Interviewer: The target is a Fis family transcriptional regulator from Gammaproteobacteria.

Target sequence: MKKTHKKIDNQLRQALTNACEEIKDNIEEFAWLTHQVNFEQFPQSLRVSCYFSNSSSLLDATNSGTCAAIGQIIKVHLSKIAITKFDDSKQITFNSED

Starting binder: MTVEEFFEYAKENGFDKDKISKRLIKRYADKDAEAFAEELLDVLRINAGSSSPKFKEAFDNISKEEIFDYAKKHYEEVLANQ

In silico complex, binder last:
Amino acid sequence: MKKTHKKIDNQLRQALTNACEEIKDNIEEFAWLTHQVNFEQFPQSLRVSCYFSNSSSLLDATNSGTCAAIGQIIKVHLSKIAITKFDDSKQITFNSED
Amino acid sequence: MTVEEFFEYAKENGFDKDKISKRLIKRYADKDAEAFAEELLDVLRINAGSSSPKFKEAFDNISKEEIFDYAKKHYEEVLANQ
């Protein structure tokens, strides 16, 4: 991994950590998230996968606008590290562990 | 705390390594144990701050090298059960 990509990856990891803290403070049914990125096509390649404990919680979150709220929280935290071309509707998936 | 005790504690805090690994293994079936272990550690690292203060402290204090080594062995188990 190139030295500049490692620095960006560290910043990205910290921003997503901060987002996750805010999400769990406000959205009890949220379980965890993970990310994948190809730095040759960053930031458009960034994919965030959000997980709920079960399909019922995922469905409720989808129907209530909670998933949209999670996307907005993530987008705001990424903007703090100058990642402003993140399209939460295309670059975030919502999943369940069951 | 042993790594095994840590993962039992993580499970109590919503981080069941078996469930997480079931999702991650799809991305790593053609790769190696090191890539898988790094991803499992990243999931814990990103998400520990949103758990209880005691779990975050447990994660901060446990050896990351020991977690990494455990996760590499765990990869073999997960792959075999896929």
């Amino acid at each position: 991994m190139k030295k500049t990509h490692k620095k960006i990856d560290n910043q990205l990891r910290q921003a997503l950590t901060n987002a996750c803290e805010e999400i769990k403070d406000n959205i009890e049914e949220f379980a965890w998230l993970t990310h994948q990125v190809n730095f040759e096509q960053f930031p458009q390649s960034l994919r965030v996968s959000c997980y709920f404990s079960n399909s019922s919680s995922l469905l409720d979150a989808t129907n209530s606008g909670t998933c949209a709220a999670i996307g907005q929280i993530i987008k705001v935290h990424l903007s703090k590290i100058a990642i402003t071309k993140f399209d939460d509707s295309k670059q975030i998936t919502f999943n369940s562990e069951d | 705390m042993t790594v095994e005790e840590f993962f039992e504690y993580a499970k109590e805090n919503g981080f069941d390594k078996d469930k997480i690994s079931k999702r991650l293994i799809k991305r790593y079936a053609d790769k190696d144990a090191e890539a898988f272990a790094e991803e499992l550690l990243d999931v814990l690292r990103i998400n520990a701050g949103s758990s209880s203060p005691k779990f975050k402290e447990a994660f901060d204090n446990i050896s990351k090298e020991e977690i990494f080594d455990y996760a590499k062995k765990h990869y073999e188990e997960v792959l075999a059960n896929q």

Designer: The structures and binding effects here may be plausible, but all are computed rather than measured.

Interviewer: Classify the effect on binding of the replacements Ile20Asn, Val43His and Asn47Met.

Designer: Sharply decreased, by prediction. In the starting binder, all three original residues lie against the target's Trp32, and Asn47 also hydrogen-bonds to the backbone of its Leu33. The mutant finds no reliable placement, perhaps because polar groups cover the tryptophan poorly.

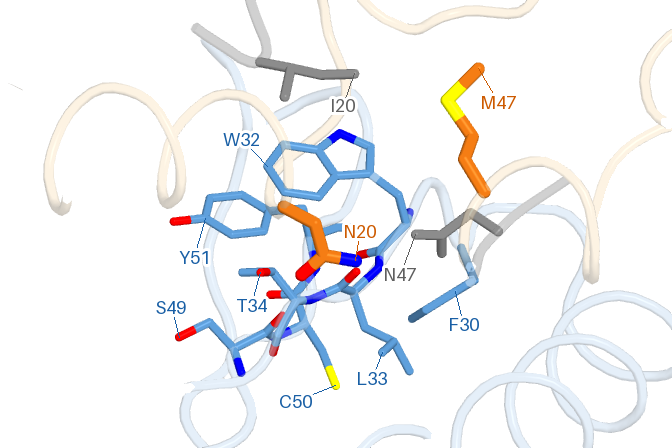
Ile20Asn and Asn47Met overlaid on the earlier pose near target Trp32 and Leu33, with old side chains gray, new ones orange and target residues blue. Here and below, any dashes link polar atoms that lie close in one sampled model; only those that persist from model to model count as bonds in the text.

Interviewer: Do Arg27Lys, Glu39Phe and Ile46Arg do anything to binding?

Designer: Yes, they are predicted to weaken it greatly. Binder Arg27 and Glu39 normally hydrogen-bond to target Gln36 and Thr34 respectively, while Ile46 nestles against target Arg13, Leu16 and Leu33. With no dependable pose for the mutant, blame can't be divided.

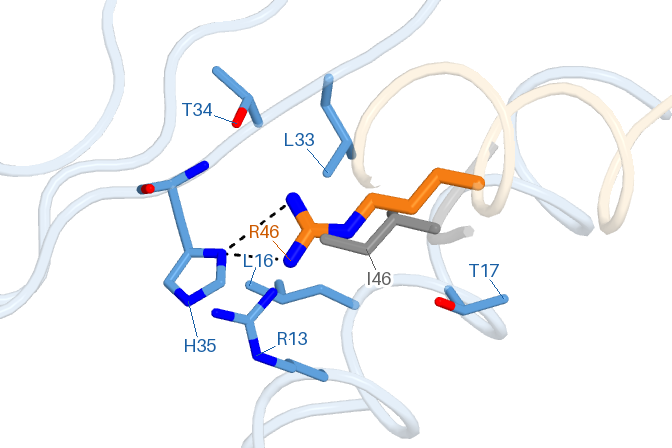
Ile46Arg near target Arg13, Leu16 and Leu33.

Interviewer: If Arg23Tyr, Glu39Tyr and Ile46Met were the only differences from the running best, would binding remain the same?

Designer: No, it is expected to fall steeply. Binder Arg23 ordinarily hydrogen-bonds to the backbone of target Ser96, Glu97 and Asp98. That region and the contacts of binder positions 39 and 46 change at once, and no convincing complex emerges.

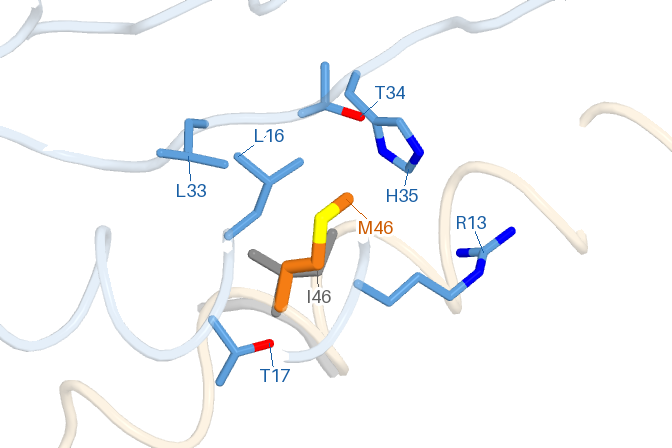
Ile46Met near target Arg13, Leu16 and Leu33.

Interviewer: How would you classify Glu39Leu?

Designer: Essentially unchanged in the prediction, so it isn't kept. Leucine cannot make glutamate's hydrogen bond to target Thr34 and only grazes it. New bonds elsewhere, including binder Arg27 to target Ser49, may compensate.

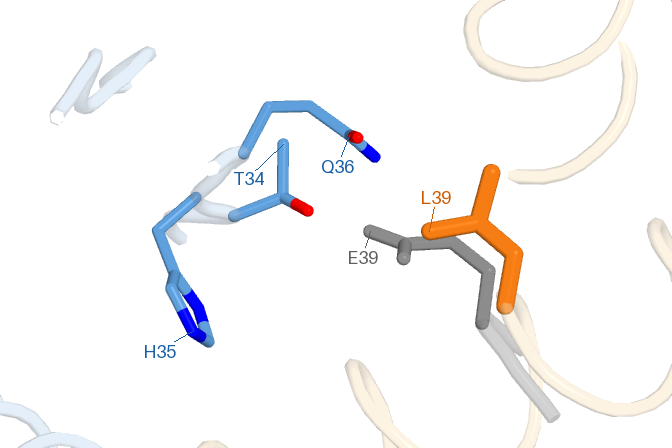
Glu39Leu beside target Thr34, His35 and Gln36.

Interviewer: Do Arg27Tyr, Ile46Asn and Asn47Leu have any effect?

Designer: Yes, predicted binding is far weaker, and the mutant's position is uncertain. Plausibly, asparagine is too polar for the target's Leu16 and Leu33, while leucine lacks the amide that can pair with the target backbone.

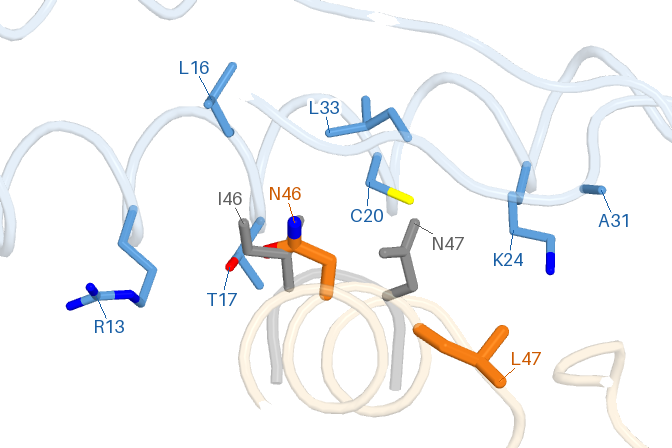
Ile46Asn and Asn47Leu overlaid on the earlier pose near target Leu16, Cys20 and Leu33.

Interviewer: With only Ile20Tyr, Ser21Val and Ile46Ala, would binding stay the same?

Designer: No, it is predicted to drop heavily, with no settled pose. Binder Ser21 has no lasting target contact, so the likelier causes are added bulk beside target Trp32 and an alanine too short to cover target Leu16 and Leu33.

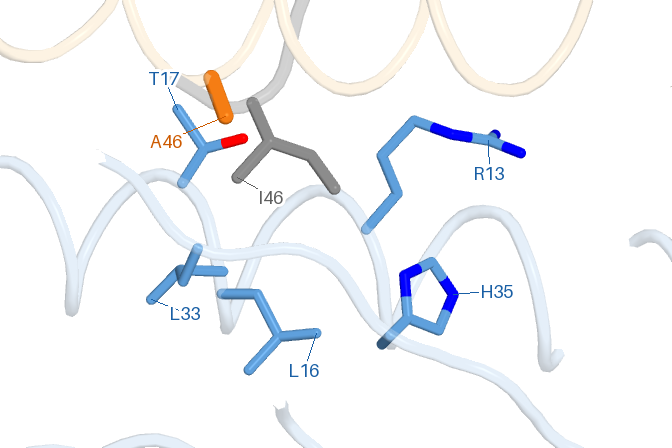
Ile46Ala overlaid on the earlier pose near target Arg13, Leu16 and Leu33.

Interviewer: Classify Lys17Leu, Lys19Tyr and His74Phe.

Designer: A large computed decrease. Of the original residues, only Lys19 steadily touches the target, at Glu97, where its positive charge should suit. The mutant docks unreliably, and that one contact hardly explains so big a loss.

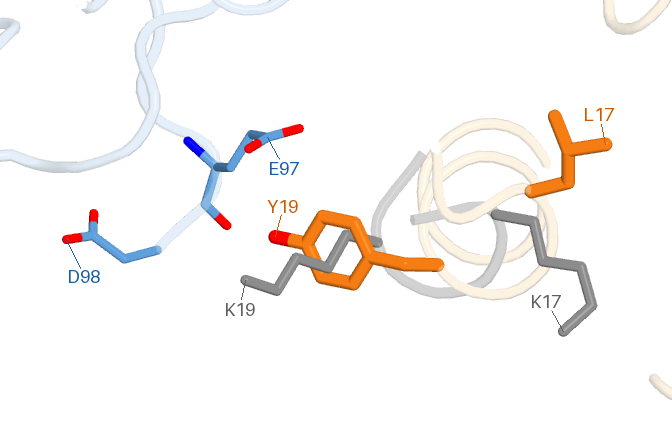
Lys19Tyr and Lys17Leu with target Glu97 and Asp98.

Interviewer: Does Asp42Asn do anything at all?

Designer: Not really, it's predicted to be neutral and isn't adopted. The binder trades a salt bridge with target Arg13 for a hydrogen bond to target His35, so the negative charge seems dispensable.

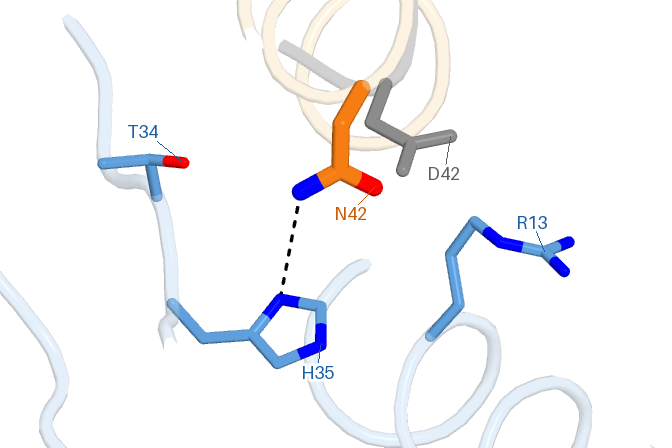
Asp42Asn among target Arg13, Thr34 and His35.

Interviewer: If Ile20Tyr were the only difference, would binding hold steady?

Designer: No, it would decrease in the model. Isoleucine rests on target Trp32, whereas tyrosine meets target Thr17 with the binder in a different pose. The larger ring probably doesn't fit the original arrangement.

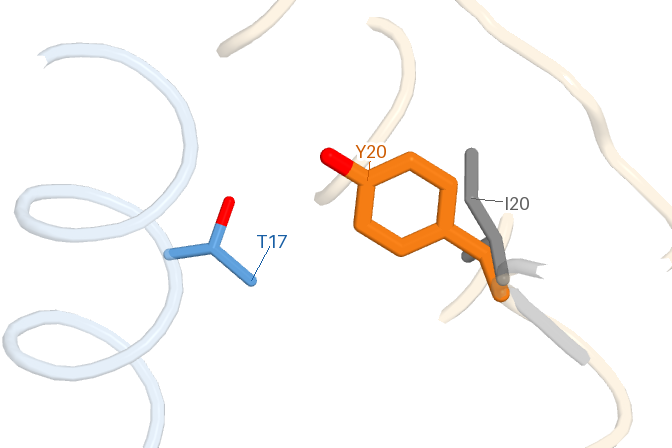
Ile20Tyr near target Thr17, with the old binder overlaid on the new pose.

Interviewer: Where do Arg27Asp, Glu39Ser and Asp42Pro fall?

Designer: Predicted binding decreases greatly, and no credible pose remains. All three original residues make polar contacts with the target. Aspartate reverses a charge, serine shortens the reach, and proline may disrupt the binder's third helix.

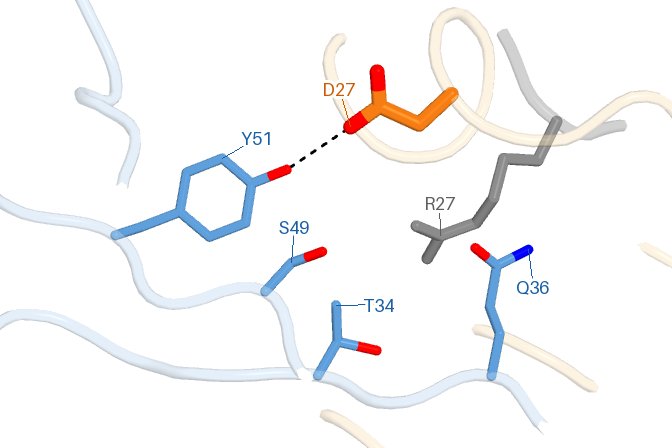
Arg27Asp near target Gln36, Ser49 and Tyr51.

Interviewer: Do Asp42Leu, Arg45Phe and Ile46Arg alter binding?

Designer: Not appreciably, by prediction, so the starting binder stays. Leu42 leans on target Arg13 in place of the salt bridge, and Phe45 meets target Thr17. Binder Arg46 runs along target Leu16 and Leu33 and hydrogen-bonds to Thr17 and the backbone of Arg13 and Leu33. Arginine can apparently fit here, depending on the accompanying replacements.

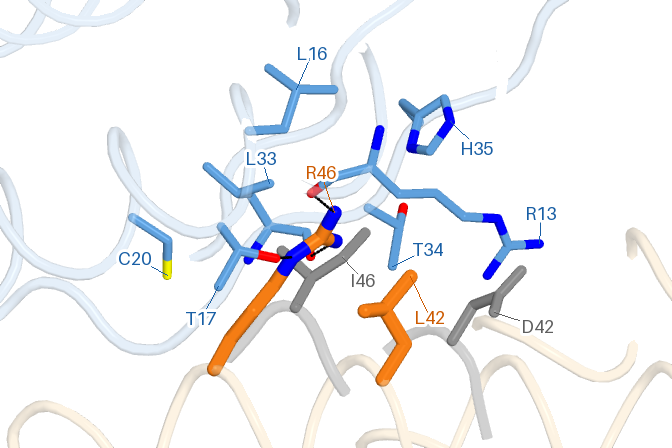
Ile46Arg and Asp42Leu near target Arg13, Thr17 and Leu33.

Interviewer: Would binding be the same with just Lys19Gln, Glu39Met and Asn47Thr?

Designer: No, a large loss is expected, with no trustworthy placement. The original residues contact target Glu97, Thr34 and Leu33, respectively. Threonine may be too short to reach the Leu33 backbone, but this mutant doesn't isolate it.

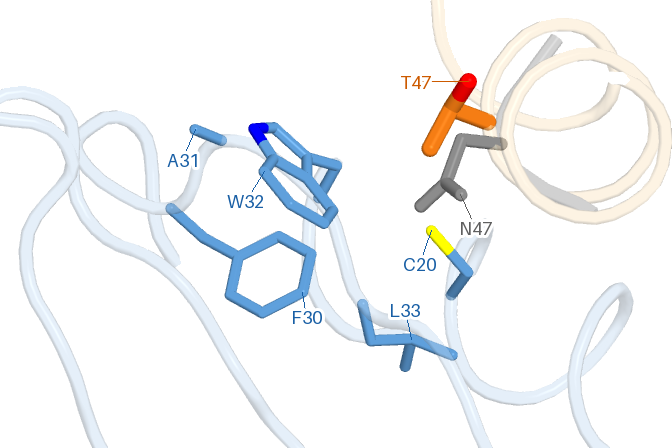
Asn47Thr overlaid on the earlier pose near target Trp32 and Leu33.

Interviewer: Classify Phe15Tyr, Arg27Lys and Ile46Lys.

Designer: Decreased, according to the prediction. Binder Tyr15 keeps phenylalanine's contact with target Trp32 and adds a hydrogen bond to target Lys24. But Lys27 loses arginine's bond to target Gln36, and Lys46, despite bonding to target His35, brings positive charge near target Arg13. Those costs may outweigh the gains.

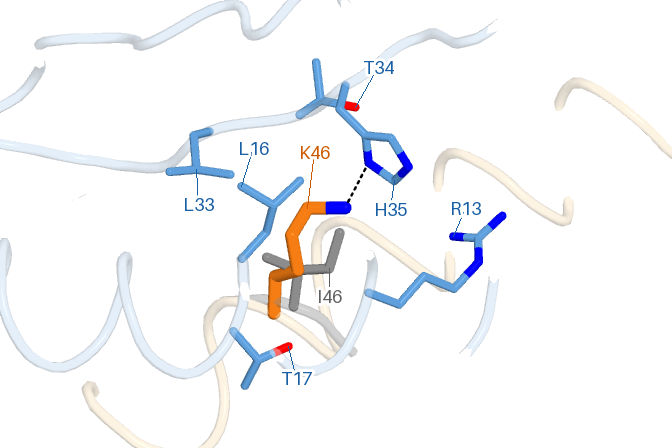
Ile46Lys near target Arg13, Leu33 and His35.

Interviewer: Does Arg23Asn do anything to binding?

Designer: Yes, it is predicted to strengthen it greatly, and this mutant becomes the running best. In the binder's second helix, asparagine keeps the contact with target Tyr51 but gives up arginine's backbone bonds to target Ser96, Glu97 and Asp98. The contacts don't explain the gain. Perhaps holding a long side chain against the target's flexible end is costly.

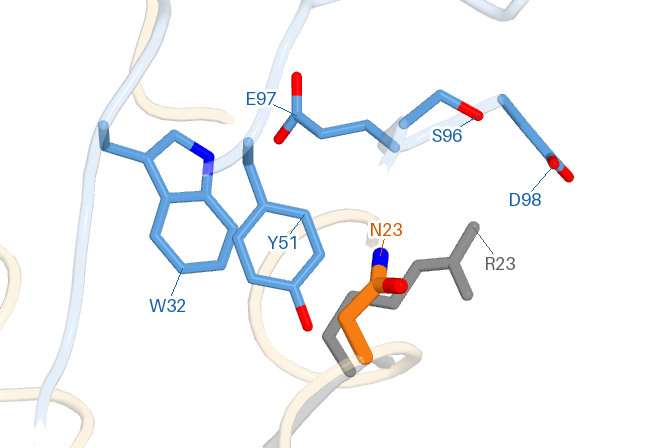
Arg23Asn near target Tyr51, Ser96, Glu97 and Asp98.

Interviewer: If Asp30Met were the only difference from this new running best, would binding remain the same?

Designer: No, predicted binding would decrease. Neither side chain at this binder loop position steadily touches the target. Contacts shift elsewhere, with binder Asn47 leaving target Cys20, so the effect is presumably indirect.

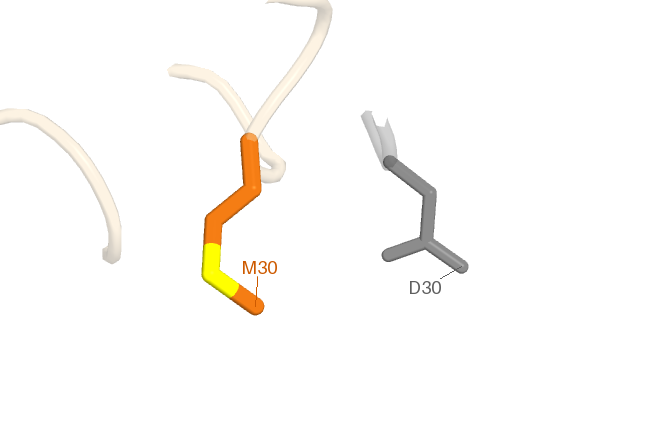
Asp30Met, with the old binder overlaid on the new pose and no target residue close enough to draw.

Interviewer: How would you classify Glu39Ile?

Designer: Decreased, in the computed complex. Glutamate both touches and hydrogen-bonds to target Thr34, while isoleucine merely brushes it. Leucine loses that bond without a penalty in the starting binder, so isoleucine's branching or the Asn23 background may matter.

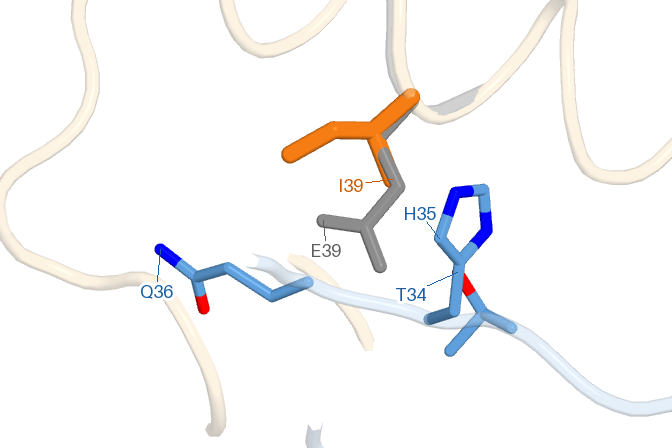
Glu39Ile beside target Thr34, His35 and Gln36.

Interviewer: Does Gly14Ala make any difference?

Designer: Yes, it weakens predicted binding. The binder's loop glycine skims target Trp32, and alanine makes no lasting contact. Binder Asp42 actually gains hydrogen bonds to target Thr34 and His35, so the cause is unclear, though the loop may need glycine's backbone freedom.

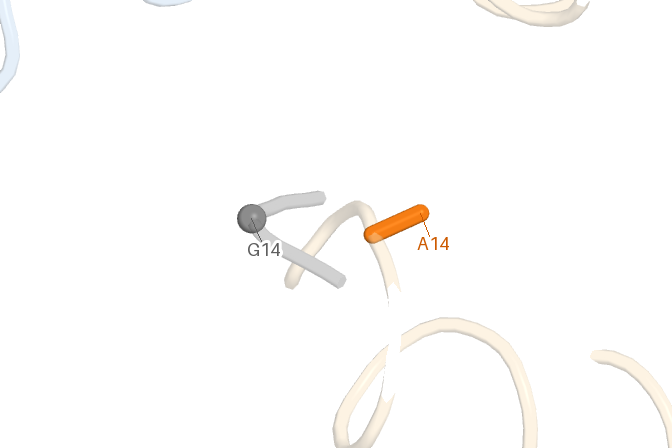
Gly14Ala, with no target residue close enough to draw.

Interviewer: With Phe15Leu, Asp42Asn and Arg45Gln as the only differences, would binding stay the same?

Designer: No, it is predicted to increase, and all three join Asn23 in the running best. Leu15 still covers target Trp32. Asn42 replaces the salt bridge with hydrogen bonds to target Arg13, Thr34 and His35, and Gln45 rests on Arg13 without arginine's like charge. Relieving that repulsion may help, but no replacement can take sole credit, and Asp42Asn by itself is neutral in the starting binder.

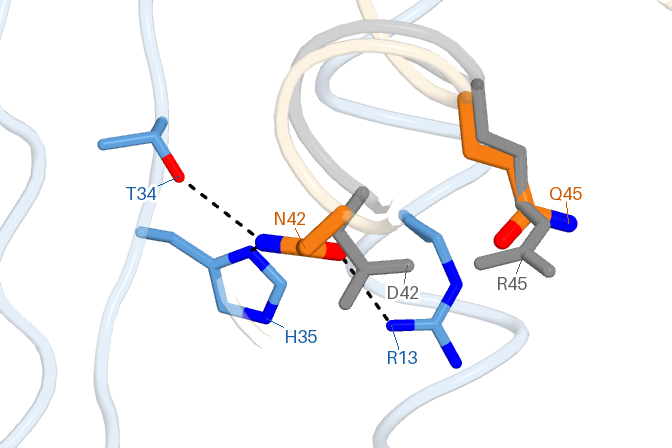
Asp42Asn and Arg45Gln near target Arg13, Thr34 and His35.

Interviewer: Classify Ile20Leu, Lys31Ala and Asn47Leu.

Designer: Decreased, by prediction, so they are dropped. Leu20 preserves the contact with target Trp32, and Ala31 loses only a faint touch on target Gln36. Leu47 forfeits the hydrogen bond to target Leu33's backbone and scarcely reaches Trp32, making it the likeliest cause, though it isn't isolated.

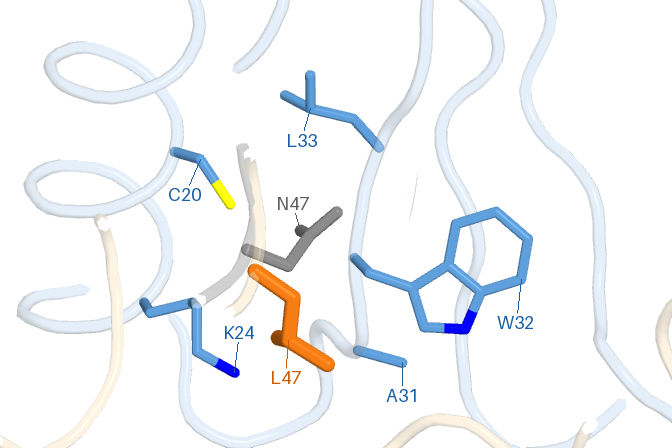
Asn47Leu near target Trp32 and Leu33.

Interviewer: Which design is best overall?

Designer: The one carrying Phe15Leu, Arg23Asn, Asp42Asn and Arg45Gln, which is predicted to bind far better than the start.

Final binder: MTVEEFFEYAKENGLDKDKISKNLIKRYADKDAEAFAEELLNVLQINAGSSSPKFKEAFDNISKEEIFDYAKKHYEEVLANQ

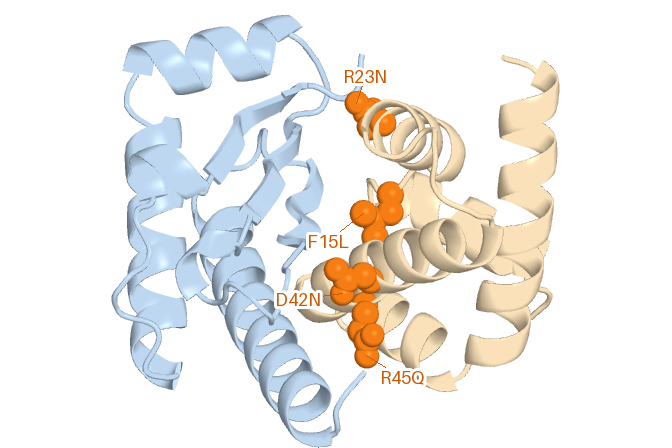
The final complex, with the target pale blue, the binder pale orange and the side chains that differ from the start as orange spheres.

Interviewer: What does this target want from a binder?

Designer: The predictions favor nonpolar cover for target Trp32, from binder Leu15, Ile20 and Val43, and for target Leu16 and Leu33, from binder Ile46. Binder Asn47 bonds to the Leu33 backbone, and every mutant replacing it fares worse, though always alongside other changes. Binder Ser50 fits against target Cys20, Glu21 and Lys24.

Around that core, they favor neutral amides: binder Asn42 and Gln45 by target Arg13, and most clearly Asn23 by target Tyr51, which in the final model also bonds to the target's Glu97 backbone. Binder Arg27 and Tyr28 add hydrogen bonds to target Ser49 and Gln36, and binder Lys19 rests on target Glu97.

In the binder, they argue against tyrosine at 20, isoleucine at 39, alanine at 14 and methionine at 30, and more tentatively against positive charge facing target Arg13. Changing several contact residues together usually costs the modelled pose, and extra hydrogen bonds alone don't guarantee better predicted binding.